# Designing a minibinder for Campylobacter phosphoribosylglycinamide formyltransferase 1

Target, Campylobacter phosphoribosylglycinamide formyltransferase 1 (possibly a single domain): MTYSHIYIIGTGKVTKECQKIASDFFKQEVIFAKNIENLDDFCKNLKNCLIISANNSYIFKKECVQNNTIINYHNALLPFHKGCNARIWSIWENDKKTGITWHMVEESIDTGAILTQKEIKLDDNFTALSLLDTQHKLAIASFKEALKNLENKIFKIQTFGGGVSQKIGFAK

Starting minibinder: DAAAAEAIAWEKEAIAKLKAYAKAKGLPDGDARLPDGPKSGMERRLERNPGDKELKRLLDEAHAEFKRKVEELER

A model of the two together, with the target as the first chain:
């Protein structure tokens, strides 16, 4: 074990299931940070922690990113569809494929090294809600692989064009 | 899983209601295989015909419930 503490931040079934998977993987308690009134205050003093951002809109600050290991779930195939609402816009922009990405968090939003991706071939059977459900199931199913790659330092650097983010903000 | 199945079933029914409205008006229905799926096509129609109270009601109801279903799936 190389982490002082392991935290998970997020909502929904993805977060709850990933908490269990991470706890089993590391043989260590994964602390669910759901009741923290001010995440900026909580995060600013963390060092040598693993922070799992699963289904979470909080943008980590520069000091937290520099002092900790942070991984994030994104509901698209990075580097495509960086930013908010990527999971919904794939259907509305007539994309032929989408997916999910587990990646390292860097100071720029959704630019960190890729731990794993799972592709979804879009077809006429998908609706916005059925895609969301499929993405959540894939995020859970791929999370252990993302943790193995994190531990073994198996990363893919994002090399496609640096795509313009449509995100409202970014981590500092 | 039961919440996800219910949400997806509701979504399919909501799409079917919008397609039935289009058929009753003799209009092309939205095609979920195109970028302007049922909501997008009907939203554009409402913009061109803002006095259509029936269409506005259908869209308002669908959008409100869609938001709730997304929140349930992400909760």
């Amino acid at each position: 074990m190389t982490y002082s503490h392991i935290y998970i931040i997020g909502t929904g079934k993805v977060t709850k299931e990933c908490q269990k998977i991470a706890s089993d993987f590391f043989k260590q308690e994964v602390i669910f940070a759901k009741n923290i009134e001010n995440l900026d205050d909580f995060c600013k003093n963390l060092k040598n922690c693993l922070i799992i951002s699963a289904n979470n809109s909080y943008i980590f600050k520069k000091e937290c990113v520099q002092n900790n290991t942070i991984i994030n779930y994104h509901n698209a195939l990075l580097p495509f569809h960086k930013g908010c609402n990527a999971r919904i816009w794939s259907i509305w922009e007539n994309d032929k494929k989408t997916g999910i990405t587990w990646h390292m968090v860097e100071e720029s939003i959704d630019t960190g090294a890729i731990l794993t991706q799972k592709e979804i071939k879009l077809d006429d059977n998908f609706t916005a809600l059925s895609l969301l459900d499929t993405q959540h199931k894939l995020a859970i199913a791929s999370f252990k692989e993302a943790l193995k790659n994190l531990e073994n330092k198996i990363f893919k650097i994002q090399t496609f064009g640096g795509g313009v983010s449509q995100k409202i903000g970014f981590a500092k | 899983d039961a919440a996800a199945a219910e949400a997806i079933a509701w979504e399919k029914e909501a799409i079917a209601k919008l397609k039935a409205y289009a058929k009753a008006k003799g209009l092309p229905d939205g095609d979920a295989r195109l970028p302007d799926g049922p909501k997008s096509g009907m939203e554009r129609r409402l913009e061109r015909n803002p006095g259509d109270k029936e269409l506005k009601r259908l869209l308002d109801e669908a959008h409100a419930e869609f938001k709730r279903k997304v929140e349930e799936l992400e909760r």

All structures and binding changes here are computational predictions, and none has been checked by experiment.

## Round 1

With the starting design as the baseline, what does E11R+S40K do, in the binder's first helix and loop?

The pair ranks far lower and is dropped. The binder's E11 hydrogen-bonds to target T127 and the backbone of A128 and L129, while its S40 only grazes target W92. The variant cannot be placed reliably. Arginine cannot accept hydrogen bonds as glutamate does, a plausible cause, though S40K may contribute.

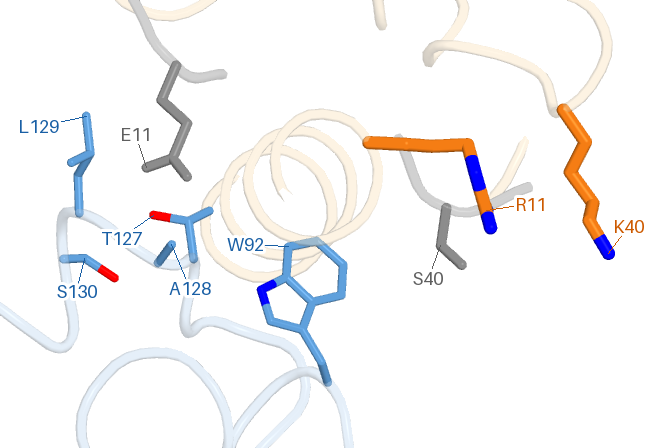
E11R+S40K overlaid on the baseline pose near target W92 and T127–S130, with old side chains gray, new ones orange and target residues blue. Only one of the repeated predictions is pictured each time, with dashes for its possible hydrogen bonds; only those that persist from model to model count as bonds in the text.

## Round 2

How does K12R+L73V+R75D fare, altering the first helix, third helix and tail?

It brings a large predicted gain and becomes the baseline. Binder K12 has no stable contact, whereas R12 lies against target T127 and hydrogen-bonds to the N125 backbone. V73 keeps leucine's contacts with target L129 and L132 and adds D133. The backbone bond to target K13 passes from binder residue 75 to E74, which loses its bond to G12. Arginine's reach and valine's compactness may both help.

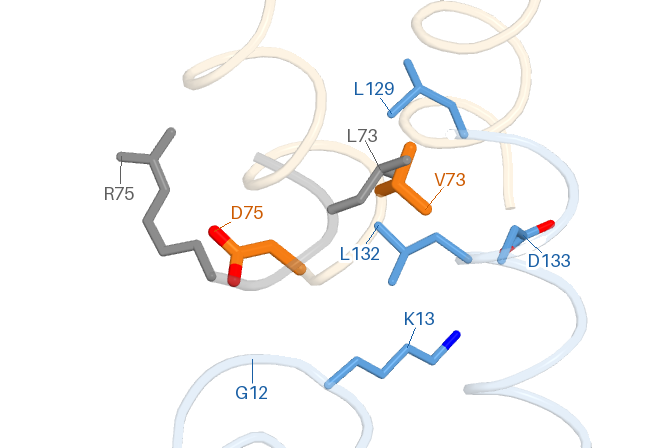
L73V and R75D beside target G12, K13, L129, L132 and D133.

## Round 3

What follows from A4L in the first helix and K39A in the loop?

A4L+K39A is strongly disfavored by the calculation, so the baseline stands. Binder A4 merely brushes target D133, and K39 does the same to W92. The variant's placement is uncertain, and such faint contacts do not explain the result.

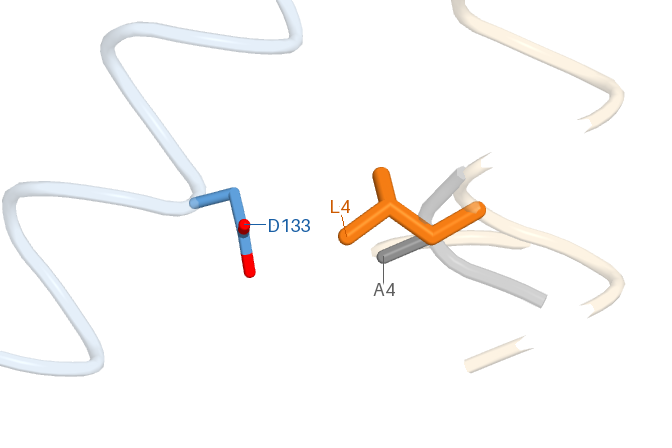
A4L near target D133.

## Round 4

How does A7G in the first helix, with D36F+K39R in the loop, compare?

The set ranks much lower and is discarded. Binder D36 forms a salt bridge with target R87 and rests against I88 and A128, while F36 only skims I88 and W92. R39 gains contact with target W92, but binder P38 leaves W89. G7, like alanine, hardly reaches target L129. The lost charge pair and glycine's poor helix propensity are both possible costs.

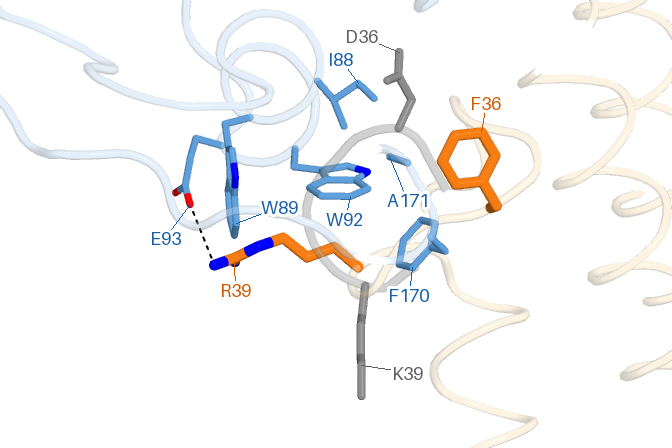
D36F and K39R, with the old binder overlaid on the new pose, near target I88, W89, W92 and E93.

## Round 5

What is the effect of two loop glutamates, D36E+G37E?

They are predicted to diminish binding sharply and are not kept. In the baseline, binder D36 pairs with target R87 and G37 just brushes I88. No dependable pose emerges for the variant. The charge at 36 is preserved, so the longer side chain or the loss of glycine's flexibility may distort the loop.

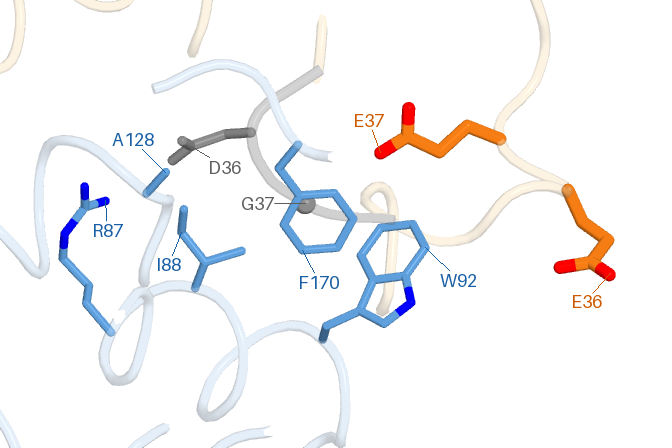
D36E+G37E overlaid on the baseline pose near target R87, I88, W92 and A128.

## Round 6

What happens with A4L+I8V, a turn apart on the first helix?

The pair is computed to be favorable and becomes the baseline. Binder L4 settles against target D133, which alanine scarcely reaches. V8 keeps isoleucine's contact with target S130 but gives up L129 and D133. Elsewhere, binder R33 gains a hydrogen bond to the target's W92 backbone, and P38 meets N85. The smaller valine may make room for leucine, which could explain why A4L fares differently in round 3, although K39A confounds that comparison.

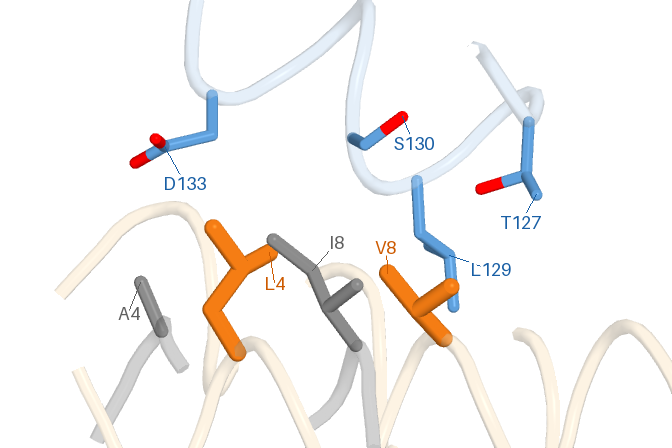
A4L+I8V beside target T127, L129, S130 and D133.

## Round 7

Where does A7I+E11K in the first helix, plus R33N in the loop, rank?

It falls far below the baseline, which stays. The substitutions remove the binder's E11 carboxylate from target T127–L129, shorten the arginine that bonds to target W92, and enlarge A7 beside target L129. The variant has no trustworthy pose. As in round 1, a positive charge at 11 may be a poor match for backbone NH groups.

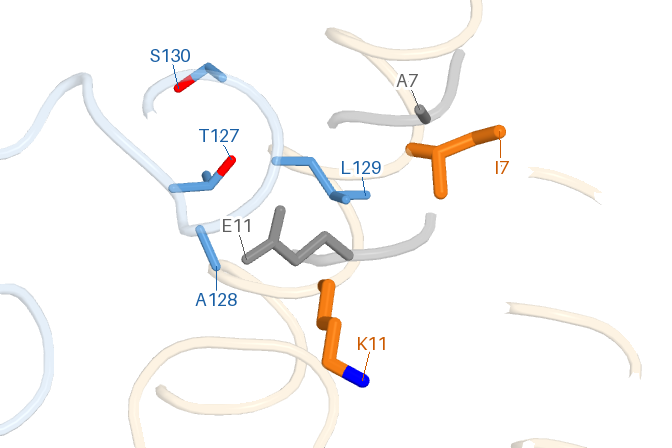
A7I and E11K overlaid on the baseline pose near target T127–S130.

## Round 8

What does K39A+E74D do, shortening side chains in the loop and third helix?

The result is a large predicted loss, and neither is kept. Binder D74 retains glutamate's bonds to target K13 and N55, but trades packing against L132 and H136 for a hydrogen bond to H136. A39 sits closer against target W92. The binder shifts, however, parting its R33 from W92 and its P38 from N85. Glutamate's extra length may help hold the pose, though K39A also appears in round 3's loss.

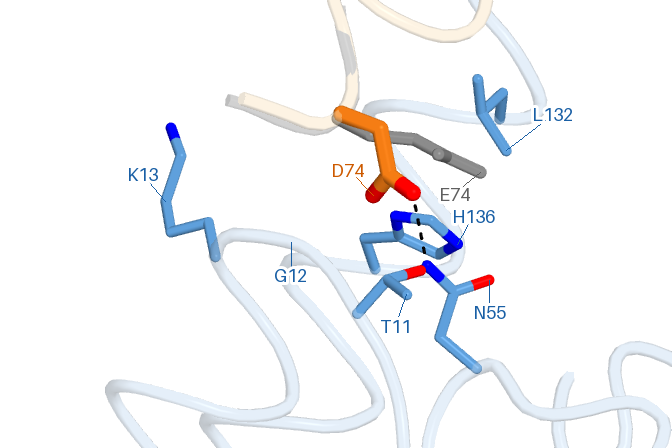
E74D among target G12, K13, N55, L132 and H136.

## Round 9

How does E11L+R12E+L34M, spanning the first helix and loop, perform?

The calculation heavily disfavors it, leaving the baseline unchanged. Leucine cannot make binder E11's hydrogen bonds, and glutamate cannot replace R12 as a donor to the target's N125 backbone. Binder L34 has only a glancing contact with target W92. With the variant's position unresolved, the helix substitutions are the likelier causes.

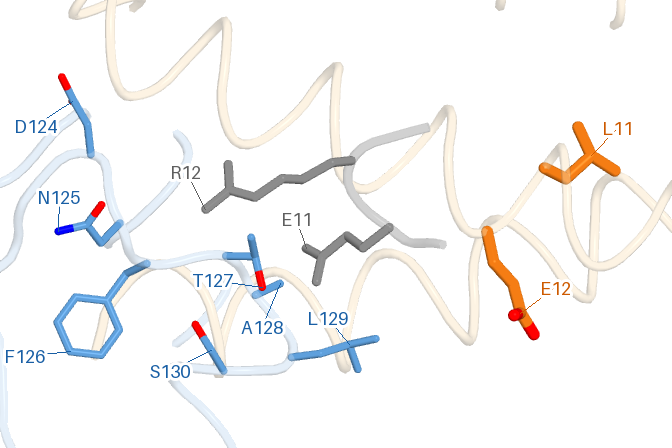
E11L and R12E overlaid on the baseline pose along target D124–S130.

## Round 10

What comes of V8Q in the first helix and G37Y in the loop?

V8Q+G37Y ranks far lower and is set aside. Binder Q8 keeps valine's contact with target S130 and adds hydrogen bonds to S130 and the N125 backbone. Y37 only grazes target W92, as glycine does N85. Meanwhile, binder R33 loses its bond to W92, and V70 leaves target L132. The new bonds may not repay these losses, or tyrosine may strain the loop.

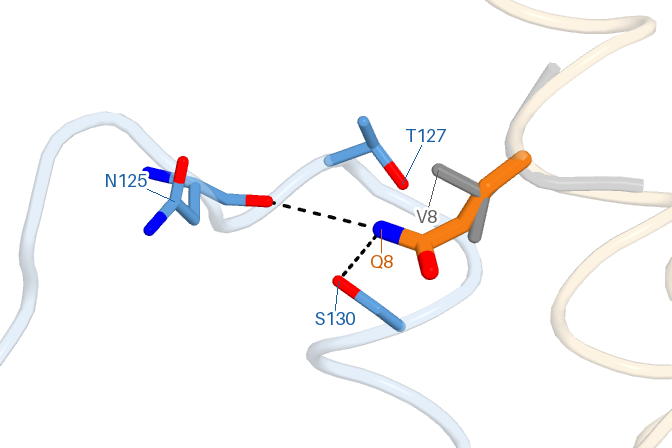
V8Q beside target N125, T127 and S130.

## Round 11

What is the outcome of A7I+E11L+F66M, in the first and third helices?

It is computed to be highly unfavorable and is not adopted. Binder A7, E11 and F66 all border target L129, with F66 also covering A128. The variant finds no convincing placement. Stripping away E11's hydrogen bonds is again a likely cost, though crowding at 7 or losing the aromatic ring could add to it.

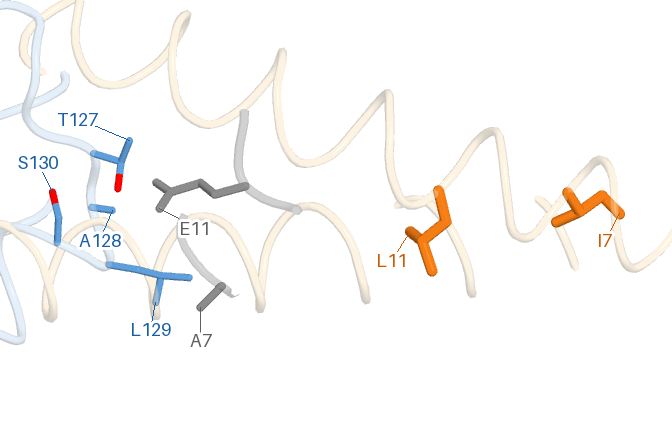
A7I and E11L overlaid on the baseline pose near target T127–S130.

## Round 12

How do the polar replacements E11T+R12Q+E74H, in the first and third helices, compare?

Together they give a steep predicted loss, and the baseline holds. Binder E11 and R12 bond to the target's N125–L129 stretch, while E74 bonds to target K13 and N55. The variant's pose is unreliable. Polarity alone may be insufficient, since these replacements also change reach and charge.

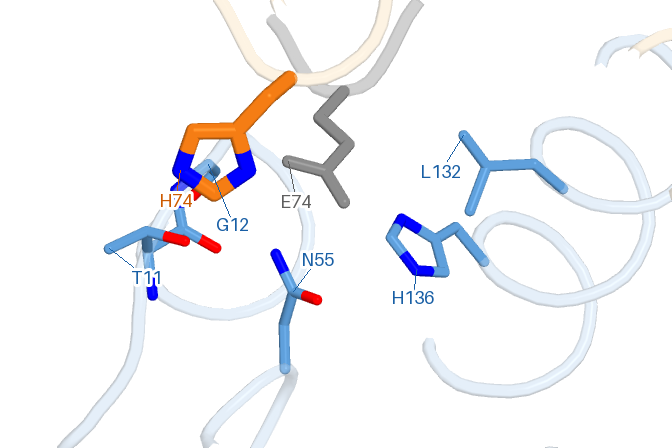
E74H overlaid on the baseline pose near target G12, N55, L132 and H136.

## Round 13

What does P38A+V73A do, placing alanines in the loop and third helix?

It is predicted to diminish binding greatly and is dropped. Binder P38 nestles among target N85, I88, W89 and W92, and V73 lies against L132 and D133. The calculation cannot settle on a pose. Alanine probably underfills these sites, and it also lacks proline's rigidity.

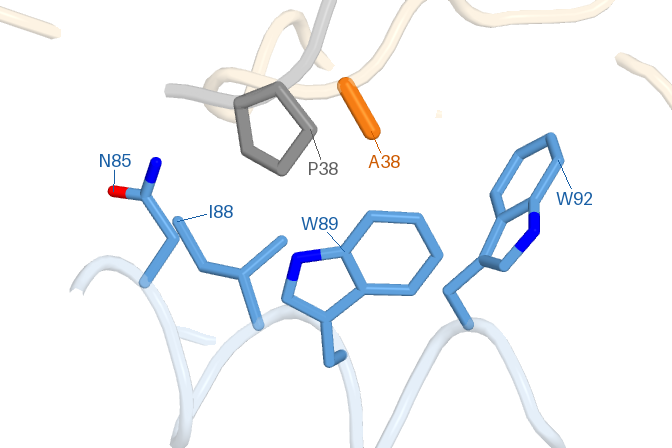
P38A among target N85, I88, W89 and W92.

## Round 14

What happens when R12K+V73L restores two starting residues?

The pair ranks lower, though less drastically than the preceding variants, and the baseline remains. Binder K12 loses arginine's bond to the target's N125 backbone and hardly reaches T127. L73 contacts target L129 in place of L132 and D133. This suggests that K12R, L73V or both contribute to round 2's predicted gain, without separating them.

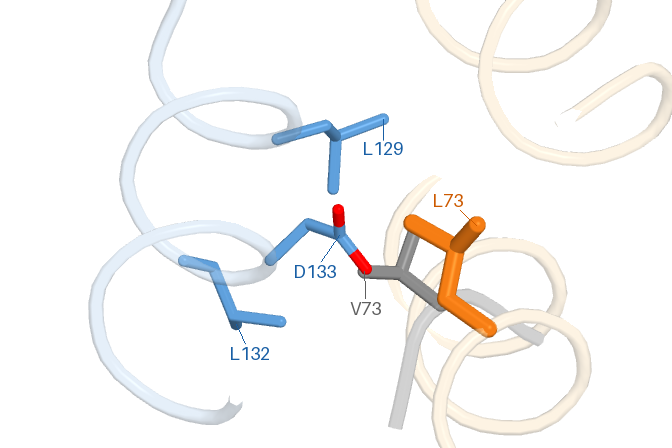
V73L beside target L129, L132 and D133.

## Round 15

How does P38Y+V73K fare, with larger residues in the loop and third helix?

It is strongly disfavored by the calculation and is not retained. The contacts of binder P38 around target W89, and of V73 with target L132 and D133, give way to an uncertain pose. Lysine could in principle pair with D133, but alongside round 13, the result suggests that at least one site needs a close steric fit.

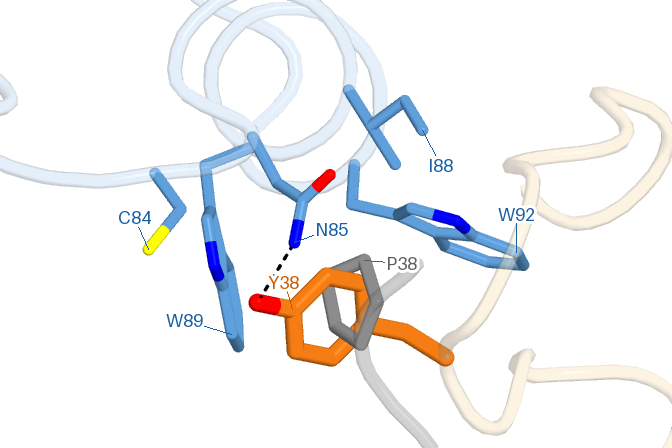
P38Y near target N85, I88, W89 and W92.

## Round 16

What is the effect of V8T+R12T+V70I, across the first and third helices?

A large predicted loss leaves the baseline in place. Binder V8 rests against target S130, R12 bonds to N125, and V70 touches L132. The variant cannot be positioned with confidence. Threonine is probably too short to replace R12, although added polarity at 8 or bulk at 70 may also matter.

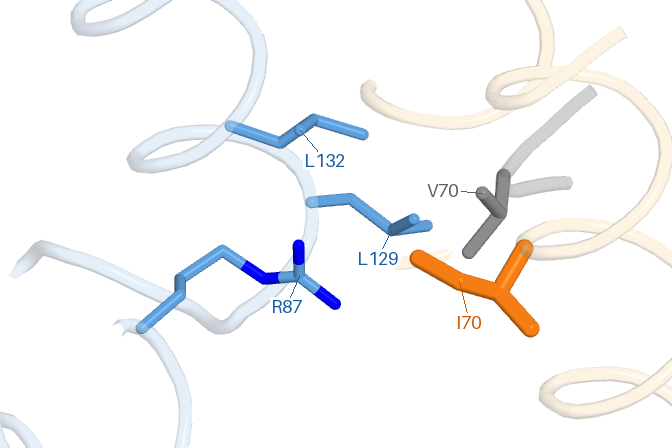
V70I near target R87, L129 and L132.

## Round 17

Where does the loop pair L34T+D36G rank?

It ranks much lower and is discarded. Binder D36 lies against target I88 in this baseline, whereas G36 has no lasting contact. T34 brushes target I88, I91 and A128 instead of W92. Binder R33 gains bonds to target I91 and N94, but both it and P38 lose their packing against W92. Glycine may loosen the loop's hold on that tryptophan.

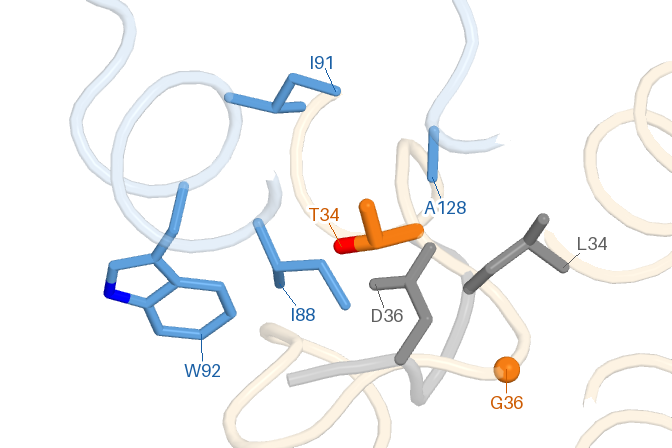
L34T+D36G, with the old binder overlaid on the new pose, near target I88, I91, W92 and A128.

## The final design

The best design comes from round 6 and carries A4L+I8V+K12R+L73V+R75D. It ranks far above the start, with a confidently predicted interface.

Final sequence: DAALAEAVAWEREAIAKLKAYAKAKGLPDGDARLPDGPKSGMERRLERNPGDKELKRLLDEAHAEFKRKVEEVED

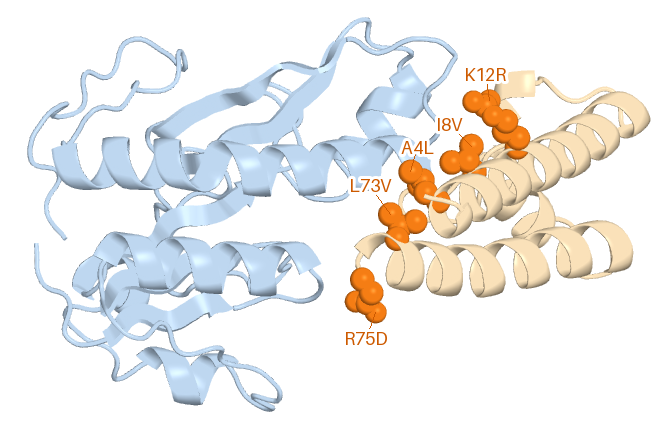
The final complex, with the target pale blue, the binder pale orange and side chains that differ from the start as orange spheres.

## What this target wants from a binder

Every round combines substitutions, so preferences at individual positions are inferences.

Along target N125–D133, the predictions favor glutamate at binder position 11, accepting hydrogen bonds from T127 and the neighboring backbone, and arginine at 12, donating one to the N125 backbone. Nonpolar side chains surround them: L4 against target D133, V8 against S130, and F66 over A128 and L129.

At target L132, the predictions favor compact valines at binder positions 70 and 73. Beside these, E74 has the length to lie against target L132 and H136 while bonding to N55 and, through its backbone, K13.

Around target I88, W89 and W92, they favor preserving the binder's loop: arginine at 33 to reach W92, aspartate at 36, flexible glycine at 37, and proline at 38 against the tryptophans.

The predictions argue against replacing E11 or R12, resizing P38 or V73, and altering D36 or G37, since every variant that does so ranks lower. They also caution against chasing new hydrogen bonds at the expense of the loop's hold on target W92.